The surface this nanobody covers is a mostly helical patch on a tetratricopeptide repeat-containing protein from Streptomyces, where acidic side chains, arginines and hydrophobic groups lie close together. Nothing here has been tested at the bench: the structures and every change in binding come from computation.

The target, possibly one domain of the full protein, is: METAVQSCRTAGPGAPAGVRALLYGRLAWAYAAAGNVSETERALNTAEAVLGEAGGVPEPDWATWDGNGLQIMTARCWTELRRPLRAIPVLEDVLARYDDTHARDKSLYLSWLADSYLAAGEIEQAATTADRVLELSAGVASVRPRRRIAPVLQGLSAHRTVPAVAEALDRAGG

The starting nanobody is: DVQLQASGGGSVQAGGSLRLSCVASQNLSNIFAVGWYRQVPGSQRERVALIIRSRPNYAGSVEGRFTISRDNAKNSIYLQMNNLKPEDSAVYYCRAINDSDYWGQGTQVTVSS

Predicted starting complex, target first:
Amino acid sequence: METAVQSCRTAGPGAPAGVRALLYGRLAWAYAAAGNVSETERALNTAEAVLGEAGGVPEPDWATWDGNGLQIMTARCWTELRRPLRAIPVLEDVLARYDDTHARDKSLYLSWLADSYLAAGEIEQAATTADRVLELSAGVASVRPRRRIAPVLQGLSAHRTVPAVAEALDRAGG
Amino acid sequence: DVQLQASGGGSVQAGGSLRLSCVASQNLSNIFAVGWYRQVPGSQRERVALIIRSRPNYAGSVEGRFTISRDNAKNSIYLQMNNLKPEDSAVYYCRAINDSDYWGQGTQVTVSS
């Protein structure tokens, strides 16, 4: 928390918009991890405003955080804070732009979507999404998507009579 | 509790334009996301356009042709639909999303070839 706040103060208004937005995104995540809904929302709104100030000057890939990064952090924060109705539309928008060639990122974001569907009581969609995470993550070196989906699969185990749930649990067992 | 009333649908020839309106029963400024979905019979509702906080987002199939806007003074959300195609024919629903989910009753858009 204090480190993220201090980084935002240190960067100042002269830093590139993408860098400033990244720091406010990190601040938002620190607040979300602490359970602070109001400060999370304020930090995300600030990051958005900072990106809206960006001029037409191109920024290098290594230096910048863009609107896609903001949407991903927004979804992450609302998933953490258990606000699935906020997280779901952001995740659906982000994922519409990803194809299977970005399996690492796609499988991670799908794991957040599955978690949010489960939290919203959308059992079939949660199961279908979890199944896609298992399929895509089978070829991915990162363990993060599989770790993220395990609690979702556990929560789905109470709904085995739903065919999509049974299929997802079978894949996880195999 | 937010009530939403959608209007502005109708029949138009391909290439034409329509403007949908949605009036909310209360102030929309505190709502996380507002926008439009559409549904063809036998299919799930699909996202057309959302304003998430202040940033508009569009389905790829309508980007460049549709424009979403909000007028907080009138508690209203608009969808300007230009260069309409027959595949845009659907019932269009407005939606407001916060920690609860609110839907309008829908307005029919029919685009003839």

Residues are numbered sequentially along each chain, not by an antibody scheme. At the start, the binder's CDR1 rests F32 on the target's W78, R86 and V90. CDR2 reaches the target's N45, E48, Q71 and D93, and CDR3 meets its R83, L85, R86 and P89. This design is the current lead until a candidate improves on it, and every replacement is made in the binder.

What happens with R53Y and I97V together? The binder's R53 hydrogen-bonds to the target's N45 and T74 and forms a salt bridge with its E48, while I97 packs against the target's L85 and P89. The candidate is predicted to bind far worse and has no reliable placement. Lost charge or reduced packing could be responsible, and this pair cannot separate them.

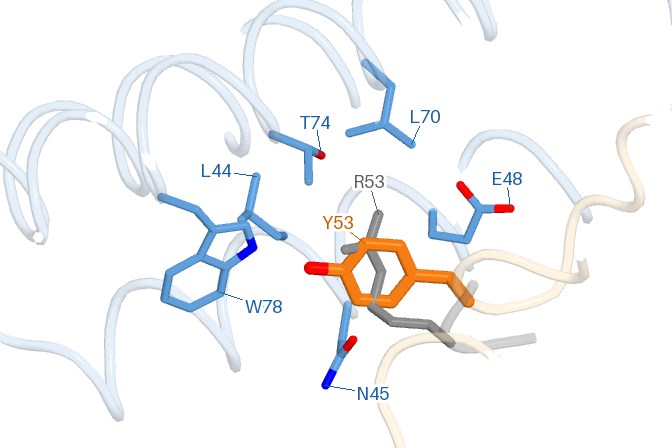
R53Y near the target's N45, E48 and T74, with the old side chain gray, the new one orange and target residues blue. Throughout, dashed lines are the polar contacts of just the one model drawn; a bond that most other predictions lack is treated as absent in the text.

How does R53G fare, putting glycine where arginine meets the target's N45, E48 and T74? Predicted binding is much worse, and no dependable pose emerges. Glycine has no side chain to reach those partners, and it may also loosen the loop.

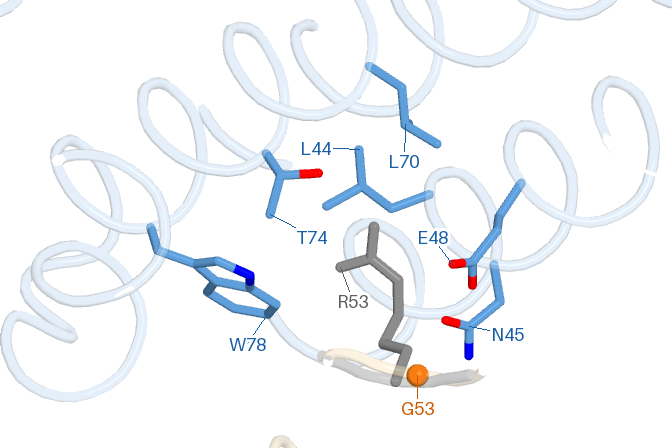
R53G laid onto the earlier pose, near the target's N45, E48 and T74.

What about D99W in CDR3? The binder's D99 lies against the target's R83 and forms salt bridges with both it and R86. This candidate is predicted to bind far worse, with its position uncertain. Tryptophan can stack on arginine, but here a bulky neutral ring seems a poor substitute for a negative charge.

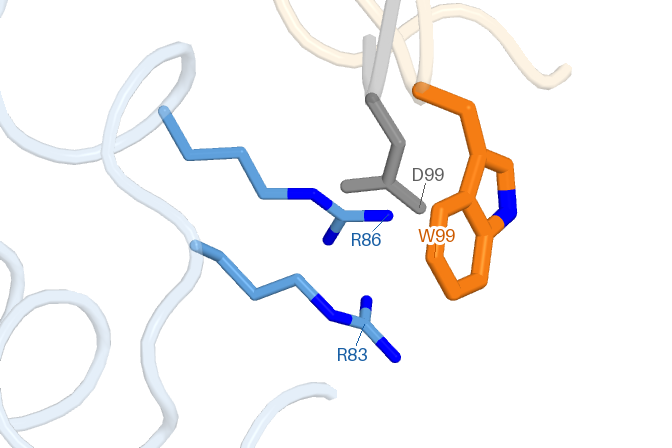
D99W laid onto the earlier pose, beside the target's R83 and R86.

What follows from I52S with R55S? The binder's I52 packs on the target's V90, and R55 lies along the target's G67 and Q71, hydrogen-bonding to the G67 backbone. The pair is predicted to bind much worse and yields no trustworthy complex. Serine offers neither isoleucine's hydrophobic surface nor arginine's reach, and either loss might matter.

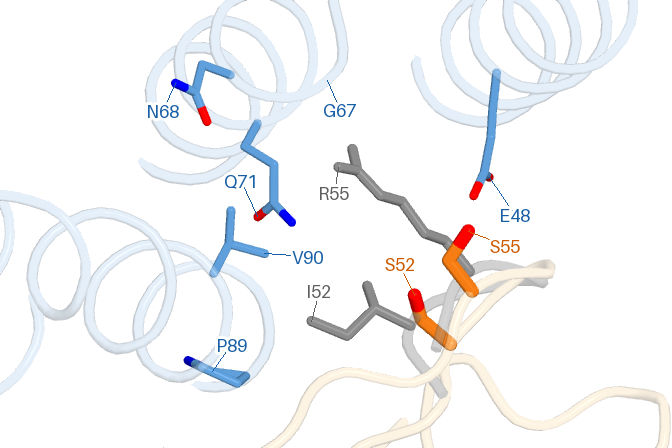
I52S and R55S with the target's G67, Q71, P89 and V90.

And I52L with I97L? These isoleucines touch the target's V90 and its L85 and P89, respectively. The prediction is for far worse binding, again without a settled pose. Leucine is equally large but branches farther from the backbone, so shape may matter at one or both sites.

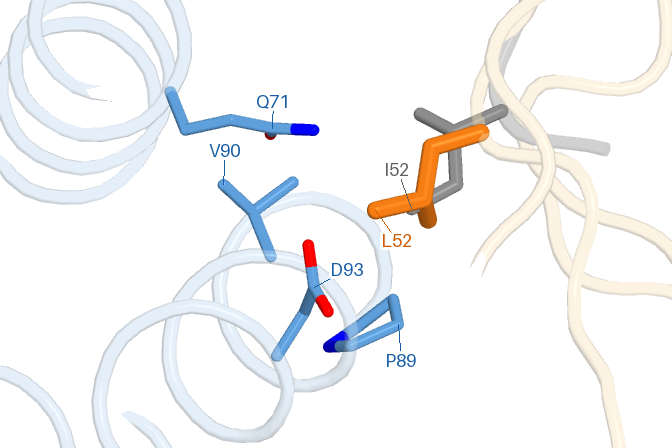
I52L near the target's P89, V90 and D93.

What does R53Y do alone, at the position facing the target's N45, E48 and T74? It is predicted to bind far worse, and the binder cannot be placed with confidence. This replacement is thus enough to account for the earlier result with I97V. Since tyrosine and glycine both fare poorly, arginine's charge and hydrogen bonding probably count for more than bulk.

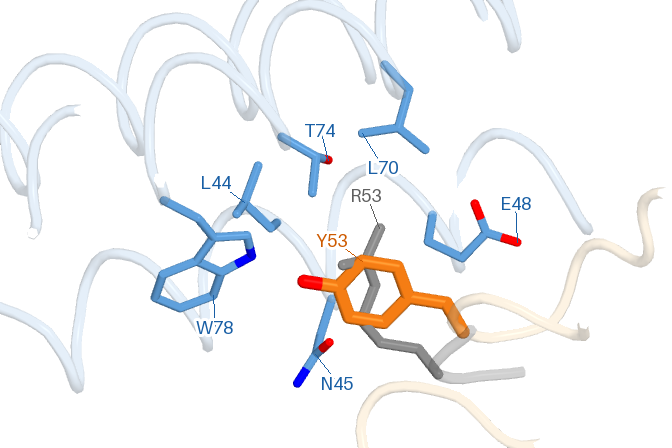
R53Y among the target's N45, E48, T74 and W78.

How does D101R compare, reversing the charge of a binder residue that only grazes the target's L85? Predicted binding is about the same, so the current lead stays. The arginine packs on L85 and forms a salt bridge with the target's E122. Such an exposed pairing may gain little over contact with water.

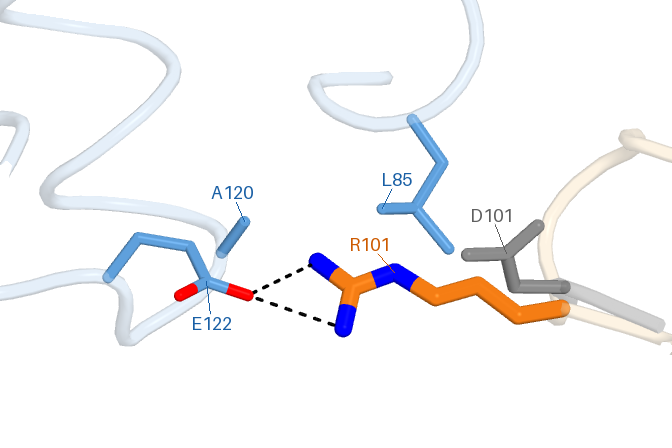
D101R with the target's L85, A120 and E122.

What comes of D99E, which lengthens the acid facing the target's R83 and R86? The candidate is predicted to bind worse. Glutamate keeps the salt bridge to R83 but loses the packing there and the bridge to R86. Its extra carbon probably puts the charge in a less useful place.

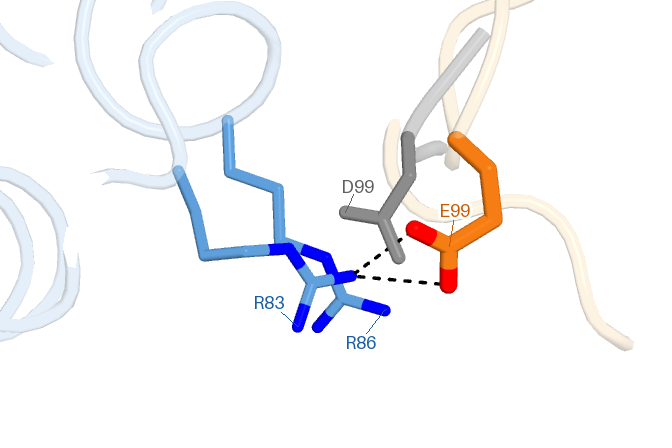
D99E beside the target's R83 and R86.

Where do N30R and D101G lead? The binder's N30 has no lasting contact with the target, and D101 just brushes the target's L85. Together they are predicted to bind far better, and this candidate becomes the current lead. R30 still has no regular partner, and G101 hardly touches L85. Elsewhere, the binder's R47 gains a salt bridge with the target's E92 and its L50 packs on the target's P89, while its S54 loses a hydrogen bond to the target's E48. A shift in loop shape or overall charge might be at work, but the replaced residues' contacts do not explain the gain, and neither can take the credit alone.

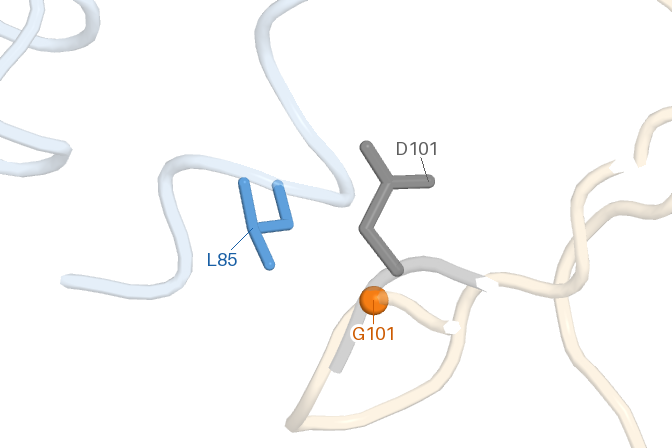
D101G near the target's L85.

What is the effect of N57R with D99L? In the current lead, N57 packs on the target's D93, and D99 pairs with its R83 and R86. The candidate is predicted to bind much worse. R57 packs on the target's Q71 and D93 and forms a salt bridge with D93, but it also nears the target's positive R97. L99 only skims the target's R83, L85 and R86, though the binder's N98 gains a backbone hydrogen bond to R86. The missing acid is a likely cause, and repulsion may add to it.

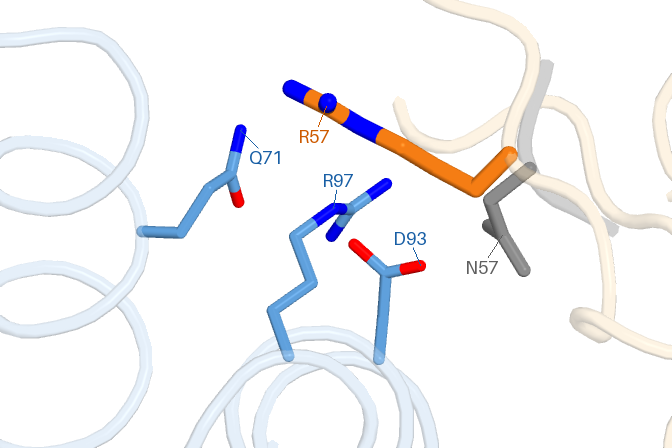
N57R with the target's Q71, D93 and R97.

How does N57V fare at that same contact with the target's D93? It is predicted to bind better and is carried forward with N30R and D101G. Valine still packs on D93, while the binder's R55 now packs on and hydrogen-bonds to the target's Q71 and forms a salt bridge with D93. A compact nonpolar neighbor may leave the arginine room to settle there.

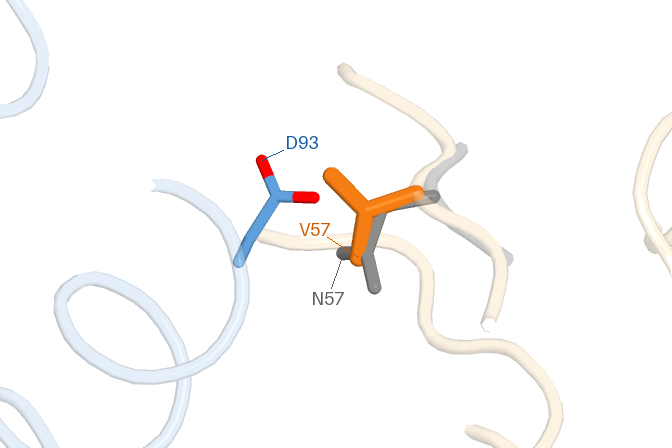
N57V beside the target's D93.

What about I52H with D99Y? The binder's I52 now rests on the target's P89 and V90, and D99 still pairs with its R83 and R86. Far worse binding is predicted, with no reliable pose. A polar ring on a hydrophobic patch and the removal of the acid are both plausible causes.

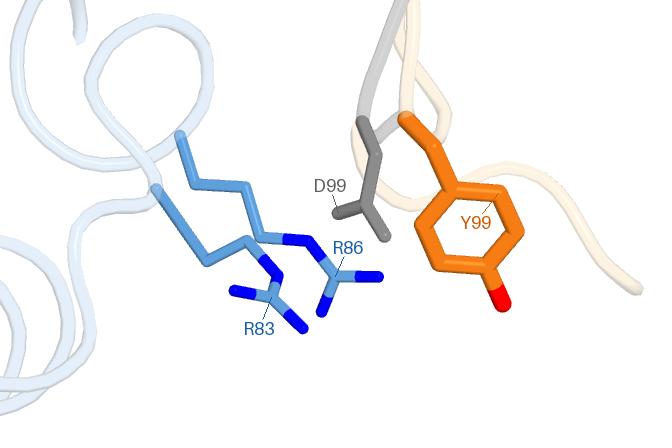
D99Y laid onto the earlier pose, near the target's R83 and R86.

And D99H alone, opposite the target's R83 and R86? This candidate is predicted to bind far worse. The binder adopts a different pose, in which H99 has no consistent contact. Histidine carries no negative charge, which suggests that the aspartate helps fix the binder's orientation.

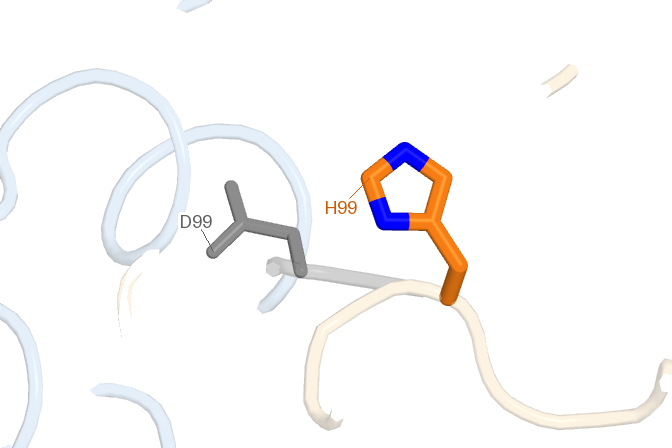
D99H with the old binder laid onto the new pose, and no target residue close enough to draw.

What do Y58K and D99Q bring? The binder's Y58 makes no stable contact, whereas D99 holds the target's R83 and R86. The pair is predicted to bind worse. K58 finds no partner either, and Q99 only brushes the arginines, although the binder's N98 gains a backbone hydrogen bond to R86. A neutral amide cannot form salt bridges, which probably explains the drop, but Y58K may contribute.

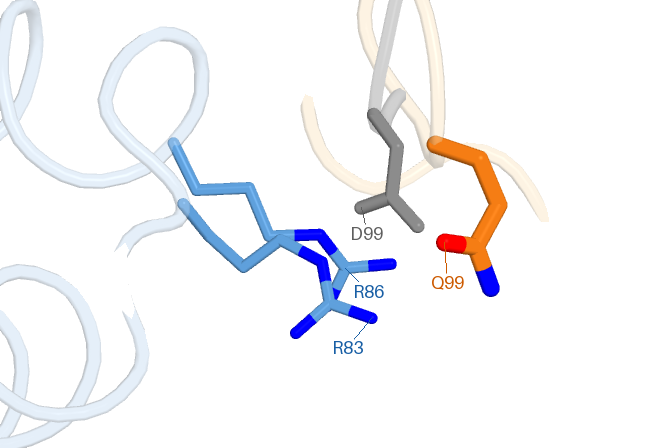
D99Q next to the target's R83 and R86.

What happens with S54I and R55P? The binder's S54 lightly touches the target's E48, and R55 engages its Q71 and D93. Predicted binding is much worse. Neither new residue keeps a steady contact, though the binder's R47 gains a hydrogen bond to the target's P89 backbone. Proline removes the arginine's interactions and may distort CDR2, but its share cannot be separated from that of S54I.

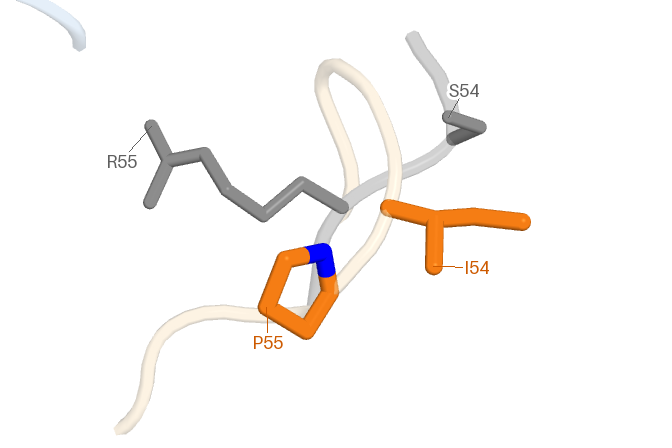
S54I and R55P with the old binder laid onto the new pose, and no target residue close enough to draw.

How do V57L and I97V compare with the current lead, where V57 packs on the target's D93 and I97 on its L85? The candidate is predicted to bind worse. Both contacts persist, but the binder's R55 loses its hydrogen bond to the target's Q71. The larger leucine may disturb that arginine, or the smaller valine may cover L85 less well.

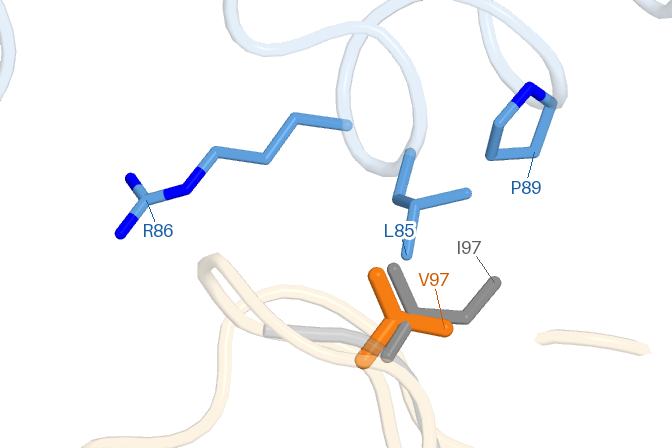
I97V near the target's L85, R86 and P89.

The best design overall carries N30R, N57V and D101G. It is predicted to bind far better than the start, with a confidently modelled interface.

Its sequence is: DVQLQASGGGSVQAGGSLRLSCVASQNLSRIFAVGWYRQVPGSQRERVALIIRSRPVYAGSVEGRFTISRDNAKNSIYLQMNNLKPEDSAVYYCRAINDSGYWGQGTQVTVSS

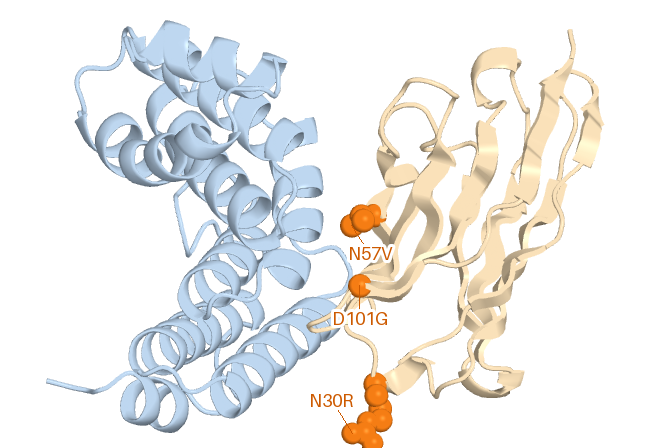
The final complex, with the target pale blue, the binder pale orange and side chains that differ from the start as orange spheres.

The predictions favor a binder that matches this surface charge for charge. The clearest preferences are for arginine at binder position 53, facing the target's N45 and E48, and aspartate at 99, facing its R83 and R86, where even glutamate falls short. The binder's R47 and R55 meet the target's E92 and D93, and a compact valine at 57 appears to help R55 engage the target's Q71. The binder's N98 adds a hydrogen bond to the target's R86.

Among these polar contacts, the binder's F32, L50, I52 and I97 cover the target's W78, L85, P89 and V90. Keeping the isoleucines looks prudent, although they are only ever changed alongside something else. Arginine at 30 and glycine at 101 are favored as a pair. The predictions argue against removing the charge at 53 or 99, against serine or proline at 55 in the combinations tried, and against assuming that an added salt bridge means tighter binding.